# Pairing a minibinder with a strand of a SHOCT domain-containing protein

An exposed β-strand offers backbone hydrogen bonds to a partner, but that partner must also accommodate the side chains around it. At this site on the SHOCT domain-containing protein from Bacillus weihaiensis, those are a mixture of hydrophobic, acidic and basic groups. Nothing here was assayed: all structures and effects on binding are model predictions.

Target sequence: MAERAYKEFLFKKSSKTTVYLYQSTIEIIHHGLVTKFDQTRIIPYKHIEEIQMKKPGVTSKGVLVIRTQNQEDLKKNTIVFSKNERELAIELKEVIEGKIVDVKELRANFAVDNFEKLKKLKELHDLDILTEDEYLDQKERILEGS

Starting minibinder, 77 residues: DSIFEKYFNELKDRAEEQGLYVHREGKTAYVYQHGPEISPDLRSFLNRMAAESDAEVSVTFAPSVEEMERLFLEAVQ

The predicted pose of the binder on its target:
């Protein structure tokens, strides 16, 4: 379970934002400047469709946007950073993108493994090695065990 | 989703005990809190909920109890 963060990113120049990376989720804490009231967003990596980055310019701040299918609360999914924090933002973006790829690969491998098992089971049934009841029972076990 | 339903029901119980407002939209839980920061226990629970039920969580702090209630009522209308 994702009980303990394995990495932390602190943005302090243009915003007061802490990002914690857990095994399966990302936690974004927007700290209040004057009132010290926090705004928090927790997003599973599975929900992240892309990370958009706008680099800081001479007069503009950088923006890192974590986009999900749920387009509400986009502001809480956004990290504002300064020129001095550009490398930190790039590192954060790359780490999140790595987790997204890892999650997609794990899901794809899980599906392929079950698919191969189901194909083999169907072959045994088509050859009359398994009865219909045996086939359905084994099929259910594969789908539940996976 | 039965996993999310179980977690959200527990969240409602915690919110009632702690004087928070909560609502959901699909598998996104919205929490409205008065006070300077989220308690460590609630934060741990919300992280566990998000991870185990594949849910998104949003916590909004309000500067007063009245503003907390106002934000919640606007959200559920």
């Amino acid at each position: 379970m994702a009980e303990r963060a394995y990495k932390e990113f602190l943005f302090k120049k243009s915003s007061k934002t802490t990002v914690y990376l857990y095994q399966s989720t990302i936690e974004i804490i927007h700290h209040g400047l004057v009132t010290k009231f926090d705004q928090t967003r927790i997003i599973p990596y599975k929900h992240i469709e892309e990370i958009q980055m706008k680099k800081p310019g001479v007069t503009s701040k950088g923006v890192l946007v974590i986009r999900t299918q749920n387009q509400e609360d986009l502001k809480k999914n956004t990290i504002v950073f300064s020129k001095n924090e550009r490398e930190l933002a790039i590192e954060l973006k790359e780490v999140i993108e790595g987790k997204i790829v890892d999650v997609k690969e794990l899901r794809a491998n899980f599906a392929v493994d079950n698919f191969e098992k189901l194909k083999k089971l169907k072959e045994l049934h088509d050859l009359d090695i398994l009865t219909e009841d045996e086939y359905l029972d084994q099929k259910e076990r594969i789908l539940e065990g996976s | 989703d039965s996993i999310f339903e179980k977690y959200f029901n527990e969240l409602k119980d915690r919110a009632e005990e702690q004087g928070l407002y909560v609502h959901r939209e699909g598998k996104t839980a919205y929490v409205y809190q008065h006070g300077p920061e989220i308690s460590p226990d609630l934060r741990s629970f919300l992280n566990r909920m998000a991870a185990e039920s594949d849910a998104e969580v949003s916590v909004t702090f309000a500067p007063s109890v009245e503003e907390m209630e106002r934000l919640f009522l606007e959200a559920v209308q």

Initially, V57 and V59 in the binder's third strand paired with the backbone of target I42 and T40. The binder's second helix lay against target Y22 and E27, while its second strand reached target N70 and E72. A script chose the mutations, and each candidate was built from and compared with the working design, meaning the best one so far.

## Candidate 1: N47H

The predicted effect of N47H, in the binder's second helix, was favorable. Asparagine had simply rested against target Y22. Histidine kept that contact, extended to target E27 and I42, and hydrogen-bonded to target T25 and E27. Its flat ring and polar nitrogens plausibly suited this partly hydrophobic, partly polar patch.

Elsewhere, binder E56 gained hydrogen bonds to target T68 and N70, while binder R43 and A50 lost some packing. N47H was carried forward.

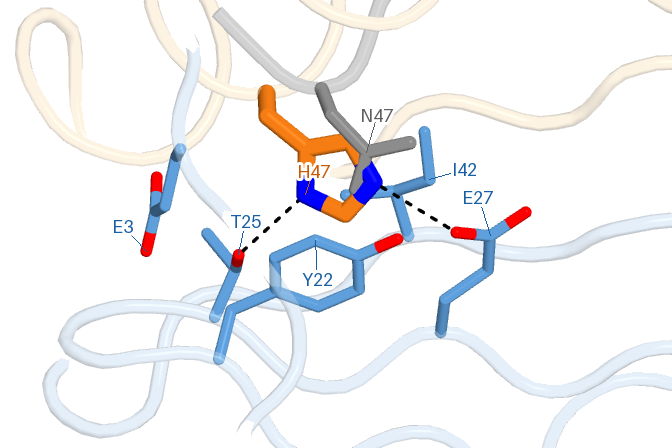
N47H beside target Y22, T25, E27 and I42, with the old side chain in gray, the new one in orange and target residues in blue. These views use one predicted model apiece and draw its polar contacts as dashes; the text counts only contacts that most of the models share.

## Candidate 2: H47Y, E56Y and A62Y

With H47Y in the second helix and E56Y and A62Y in the third strand, predicted affinity fell sharply. The binder could not be placed reliably, so the tyrosines' contacts are unknown.

The mutations removed the new histidine and the carboxylate that formed a salt bridge with target R41, whereas binder A62 had only grazed target F37. Lost polar interactions or excess bulk could have been responsible, but no single tyrosine can be blamed. None was kept.

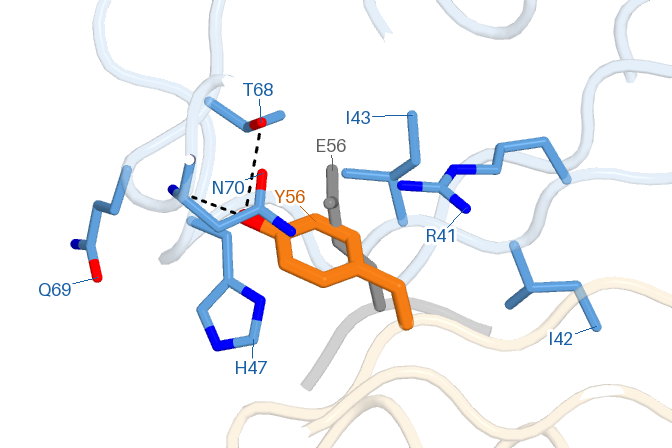
E56Y with surrounding target residues, including R41, H47, T68 and N70.

## Candidate 3: G35F, R43A and V59Y

Assessed together, G35F, R43A and V59Y gave a binder predicted to underperform the working design. In the second helix, alanine erased the salt bridge from binder R43 to target E27. The phenylalanine at loop position 35 found no lasting partner, while binder Y59 kept the backbone pairing with target T40 and added packing there.

Binder F61 also lost its packing against target F37 and D38. Either that or the missing salt bridge could have mattered, and the set was dropped.

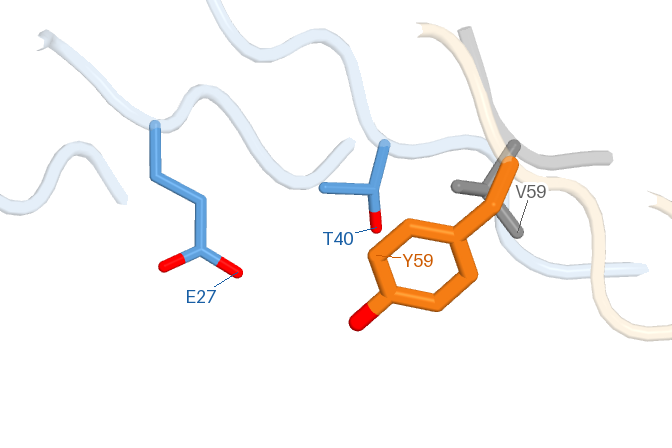
V59Y near target E27 and T40.

## Candidate 4: S2P, S58D and F61L

The combined effect of S2P, S58D and F61L on modelled binding was favorable. In the third strand, binder S58 had leaned on target R41. Aspartate formed salt bridges with target R41 and K76 and a hydrogen bond to target Q39, a natural match for a basic patch.

Binder L61 preserved phenylalanine's packing on target F37 and D38 and its backbone bond to the latter. Position 2, in the first helix, had no stable contact before or after. The aspartate made the most visible change, but this candidate did not isolate its contribution. All three mutations joined N47H in the working design.

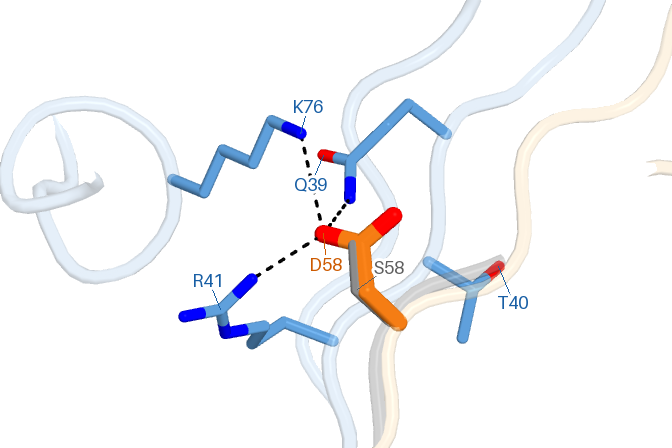
S58D among target Q39, T40, R41 and K76.

## Candidate 5: P63S

With P63S introduced in the loop after the third strand, predicted affinity held steady. Proline had sat against target F37, whereas serine only brushed target T35, K36 and F37. That proline contact apparently contributed little, though the working design kept P63.

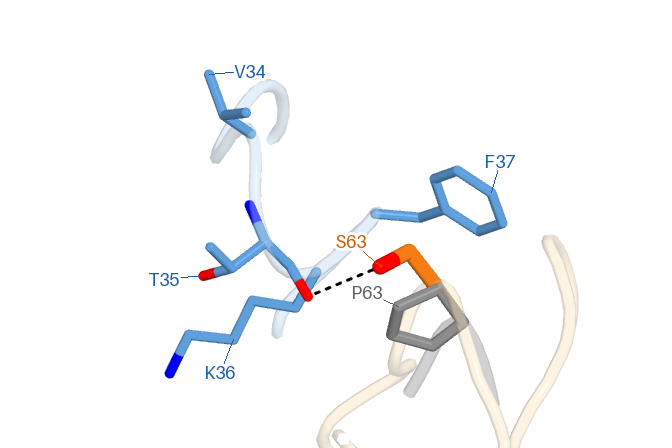
P63S alongside target V34, T35, K36 and F37.

## Candidate 6: H47N, V57A and P63K

The binder carrying H47N, V57A and P63K was predicted to underperform the working design. Back at position 47, asparagine contacted target Y22, T25 and I42 but lost histidine's interactions with target E27. Binder A57 retained backbone pairing and packing with target I42, and binder K63 lay against target K36 instead of F37.

The reversion is a reasonable suspect, since histidine had beaten asparagine in isolation, although the other mutations may have contributed. The set was discarded.

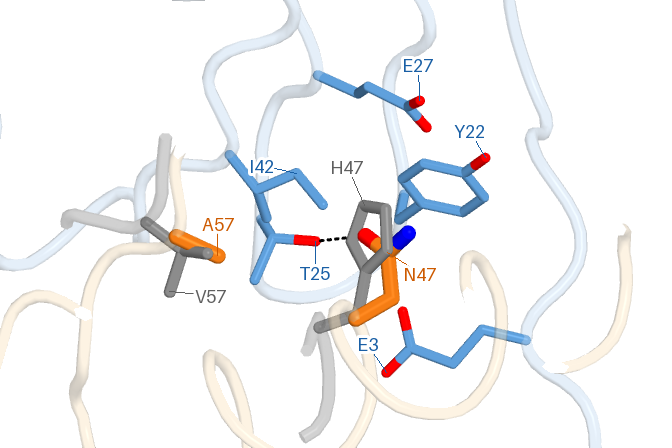
H47N and V57A with target Y22, T25, E27 and I42.

## Candidate 7: G35A

The computed effect of the loop mutation G35A was neutral. Glycine and alanine both only skimmed target F37, and neighboring binder P36 lost its packing on that ring. The added methyl group seemed to offer nothing useful, so glycine stayed.

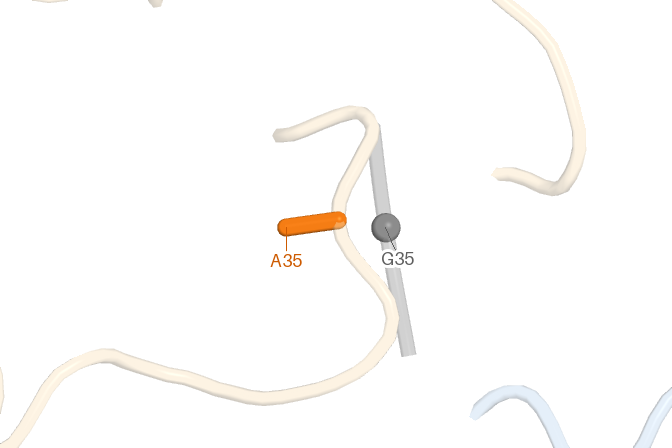
G35A, with no target residue near enough to be drawn.

## Candidate 8: L46M

With L46M introduced in the second helix, predicted affinity fell. Leucine had scarcely reached target I42, and the longer methionine packed against it. However, hydrogen bonds from binder E56 to target N77 and binder D58 to target Q39 disappeared, as did packing between binder I38 and target T40.

Methionine may have shifted how the binder sat, gaining a local contact at the expense of others. Leucine was retained.

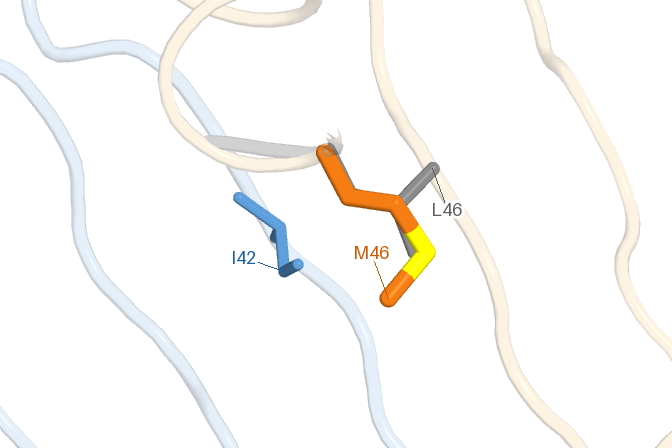
L46M next to target I42.

## Candidate 9: P36G

Assessed alone, P36G was predicted to perform like the working design. This loop proline had rested on target F37. Glycine made no persistent contact, and binder L61 also lost its packing on that ring. As with P63S, contact with target F37 appeared to be worth little. The mutation was not adopted.

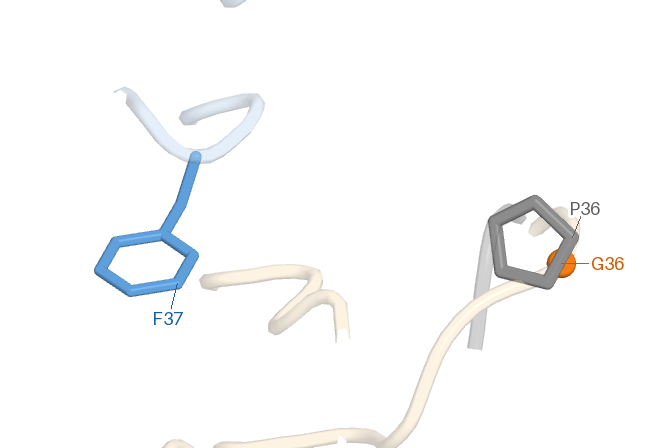
P36G near target F37.

## Candidate 10: E56D

The predicted effect of E56D, in the third strand, was detrimental. Glutamate had formed a salt bridge with target R41 and hydrogen bonds with target H47, T68 and N77. Aspartate kept the links to target R41 and H47 but lost those to T68 and N77. Binder D54 also lost its hydrogen bonds to target H47.

Because aspartate has the same charge and is one methylene shorter, reach probably mattered here. Glutamate stayed.

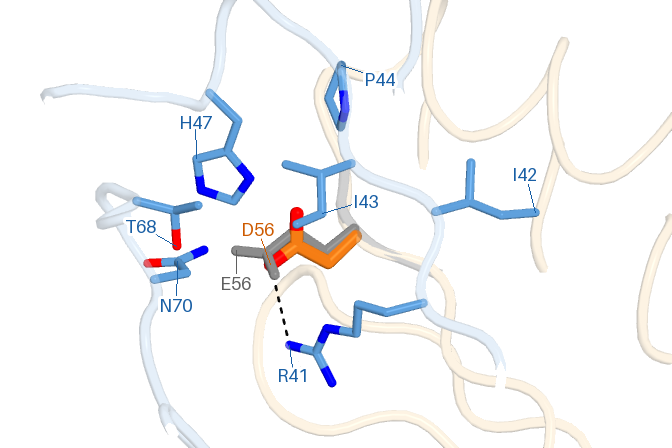
E56D amid target R41, I43, H47 and T68.

## Candidate 11: A50V, D54G and A62R

With A50V, D54G and A62R introduced, modelled affinity fell steeply. In the second helix, binder A50 had lightly touched target T25, I42 and P44; valine pressed against these and target I43. Glycine at loop position 54 kept a backbone bond to target H47 but gave up the side-chain bond and the packing on target K46. Binder R62, like alanine, hardly met target F37.

Binder E56 and D58 also lost hydrogen bonds. The branched valine may have crowded a close approach, though its effect was not isolated. All three were rejected.

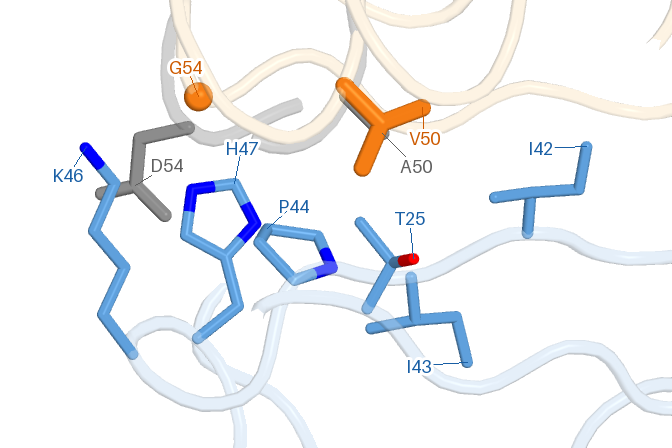
A50V and D54G with target T25, I42, I43, P44, K46 and H47.

## Candidate 12: T60Q

The binder with T60Q in its third strand was predicted to underperform the working design by a wide margin. Threonine had made only glancing contact with target D38 and Q39, and glutamine did likewise while grazing target K76. Packing was lost between binder I38 and target T40, and between binder L61 and target D38.

These changes do not readily explain so large a drop. One possibility is that β-branched threonine, which favors strand geometry, helped hold the binding edge in shape. It was retained.

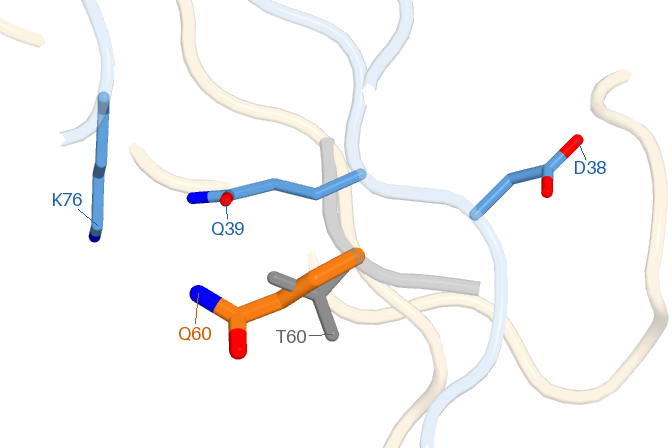
T60Q beside target D38, Q39 and K76.

## Candidate 13: E25V, E56D and D58F

The computed effect of E25V, E56D and D58F was strongly detrimental. Valine in the first strand removed a potentially repulsive charge near target E72. Binder D56 again fell short of target T68 and N77, while binder F58 lay against target R41 and K76 without aspartate's salt bridges or its bond to target Q39.

E56D alone had cost less, so the other mutations probably added to the loss, perhaps by putting a bulky nonpolar ring among charges. The working design was unchanged.

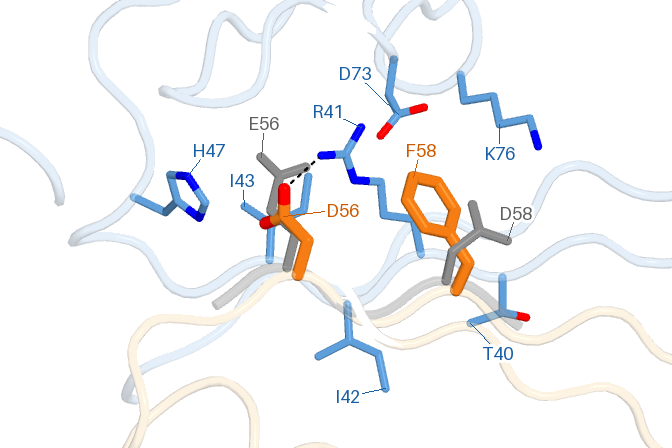
E56D and D58F with target R41, H47, D73 and K76.

## Candidate 14: E56H

With E56H introduced, predicted affinity fell. Histidine preserved packing against target I43, H47 and T68 and hydrogen-bonded to target H47 and E72. It lost the salt bridge to target R41 and the hydrogen bonds to target T68 and N77, and binder T28 and Y30 lost hydrogen bonds too. Filling the space was apparently no substitute for a well-placed carboxylate, so E56 stayed.

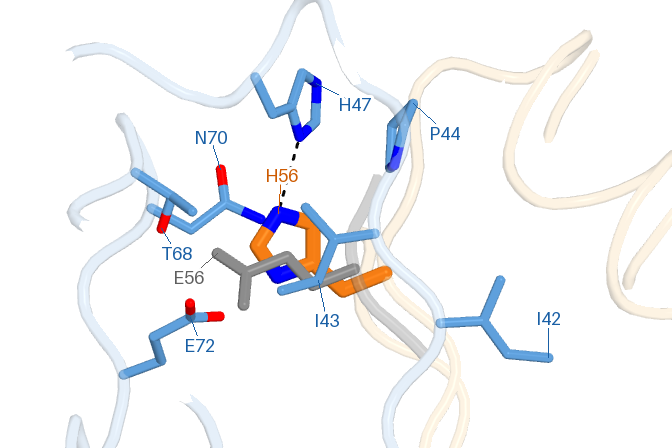
E56H among target I43, H47, T68 and E72.

## Candidate 15: T28K, Y30W and A50G

Assessed together, T28K, Y30W and A50G were predicted to fall far below the working design. In the second strand, binder T28 and Y30 had both hydrogen-bonded to target N70, and the tyrosine also to target D73. Those bonds vanished: lysine brought a positive charge near target R41, and tryptophan merely brushed target K76.

Binder G50 made only faint contact, as alanine had, but may have destabilized the helix. Any of these changes could have contributed, and none was kept.

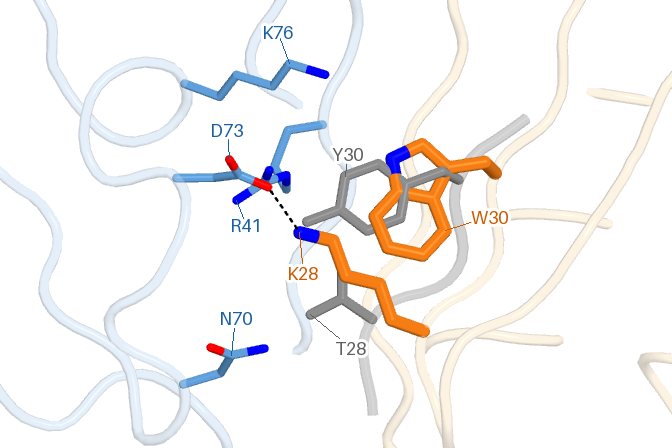
Y30W and T28K near target R41, N70, D73 and K76.

## Candidate 16: D58N

The effect of D58N on predicted binding was neutral. Asparagine lost the salt bridges to target R41 and K76 and the hydrogen bond to target Q39, while binder S44 and H47 picked up contacts with target E3.

Either those gains compensated or the charge mattered less than it appeared to. This cautions against crediting candidate 4 to its salt bridges alone. D58 remained.

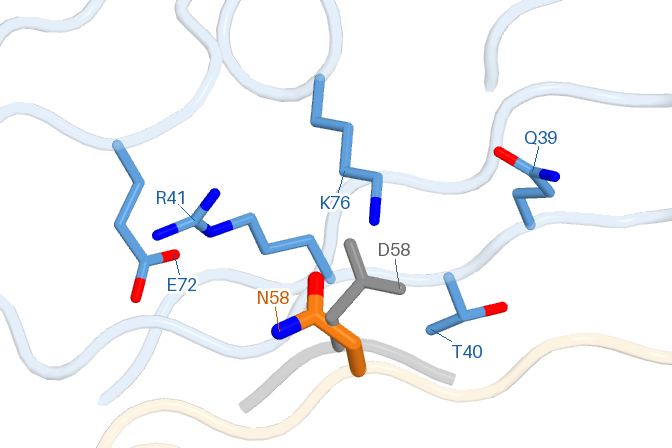
D58N with target Q39, T40, R41 and K76.

## Candidate 17: D54G, V57I and L61A

With D54G, V57I and L61A introduced, expected affinity held steady. Binder G54 lost the hydrogen bonds to target H47. In the third strand, binder I57 and A61 preserved backbone pairing with target I42 and D38, along with packing on target I42 and F37, respectively.

The intact pairing may explain this tolerance. Unless the mutations offset each other, D54G was also unlikely to be the sole cause of candidate 11's loss. The set was not adopted.

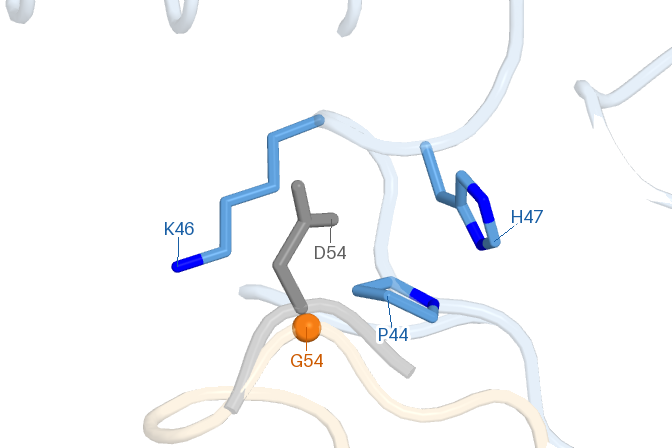
D54G beside target P44, K46 and H47.

## The resulting design

Candidate 4, carrying S2P, N47H, S58D and F61L, was the best overall. It was predicted to bind far better than the starting design, with a confidently modelled interface.

Final sequence: DPIFEKYFNELKDRAEEQGLYVHREGKTAYVYQHGPEISPDLRSFLHRMAAESDAEVDVTLAPSVEEMERLFLEAVQ

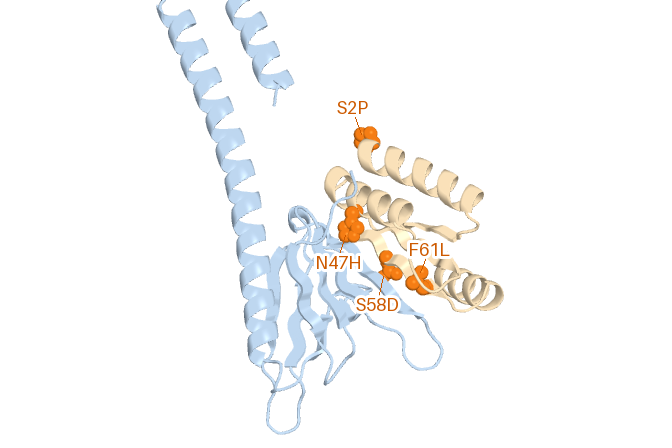
The final complex, with the target in pale blue, the binder in pale orange and side chains that differ from the start as orange spheres.

## What this target wants from a binder

The predictions favor a strand whose positions 57, 59 and 61 pair with the backbone of target I42, T40 and D38. The clearest side-chain preferences are histidine at binder position 47, to pack and hydrogen-bond around target Y22, T25 and E27, and glutamate at binder position 56, with the charge for target R41 and the reach for target T68 and N77. Binder T60 and L46 are also favored over the replacements tried, despite little direct contact.

At binder position 58, a small polar residue, either aspartate or asparagine, suits the models. Evidence from combined mutations more tentatively supports keeping binder T28 and Y30 for hydrogen bonding, R43 opposite target E27, and alanine at position 50. Binder loop positions 35, 36 and 63 tolerated small replacements.

The predictions argue against shortening binder E56 or removing its charge and, less certainly, against bulk at binder positions 50 and 58 or a positive charge beside target R41.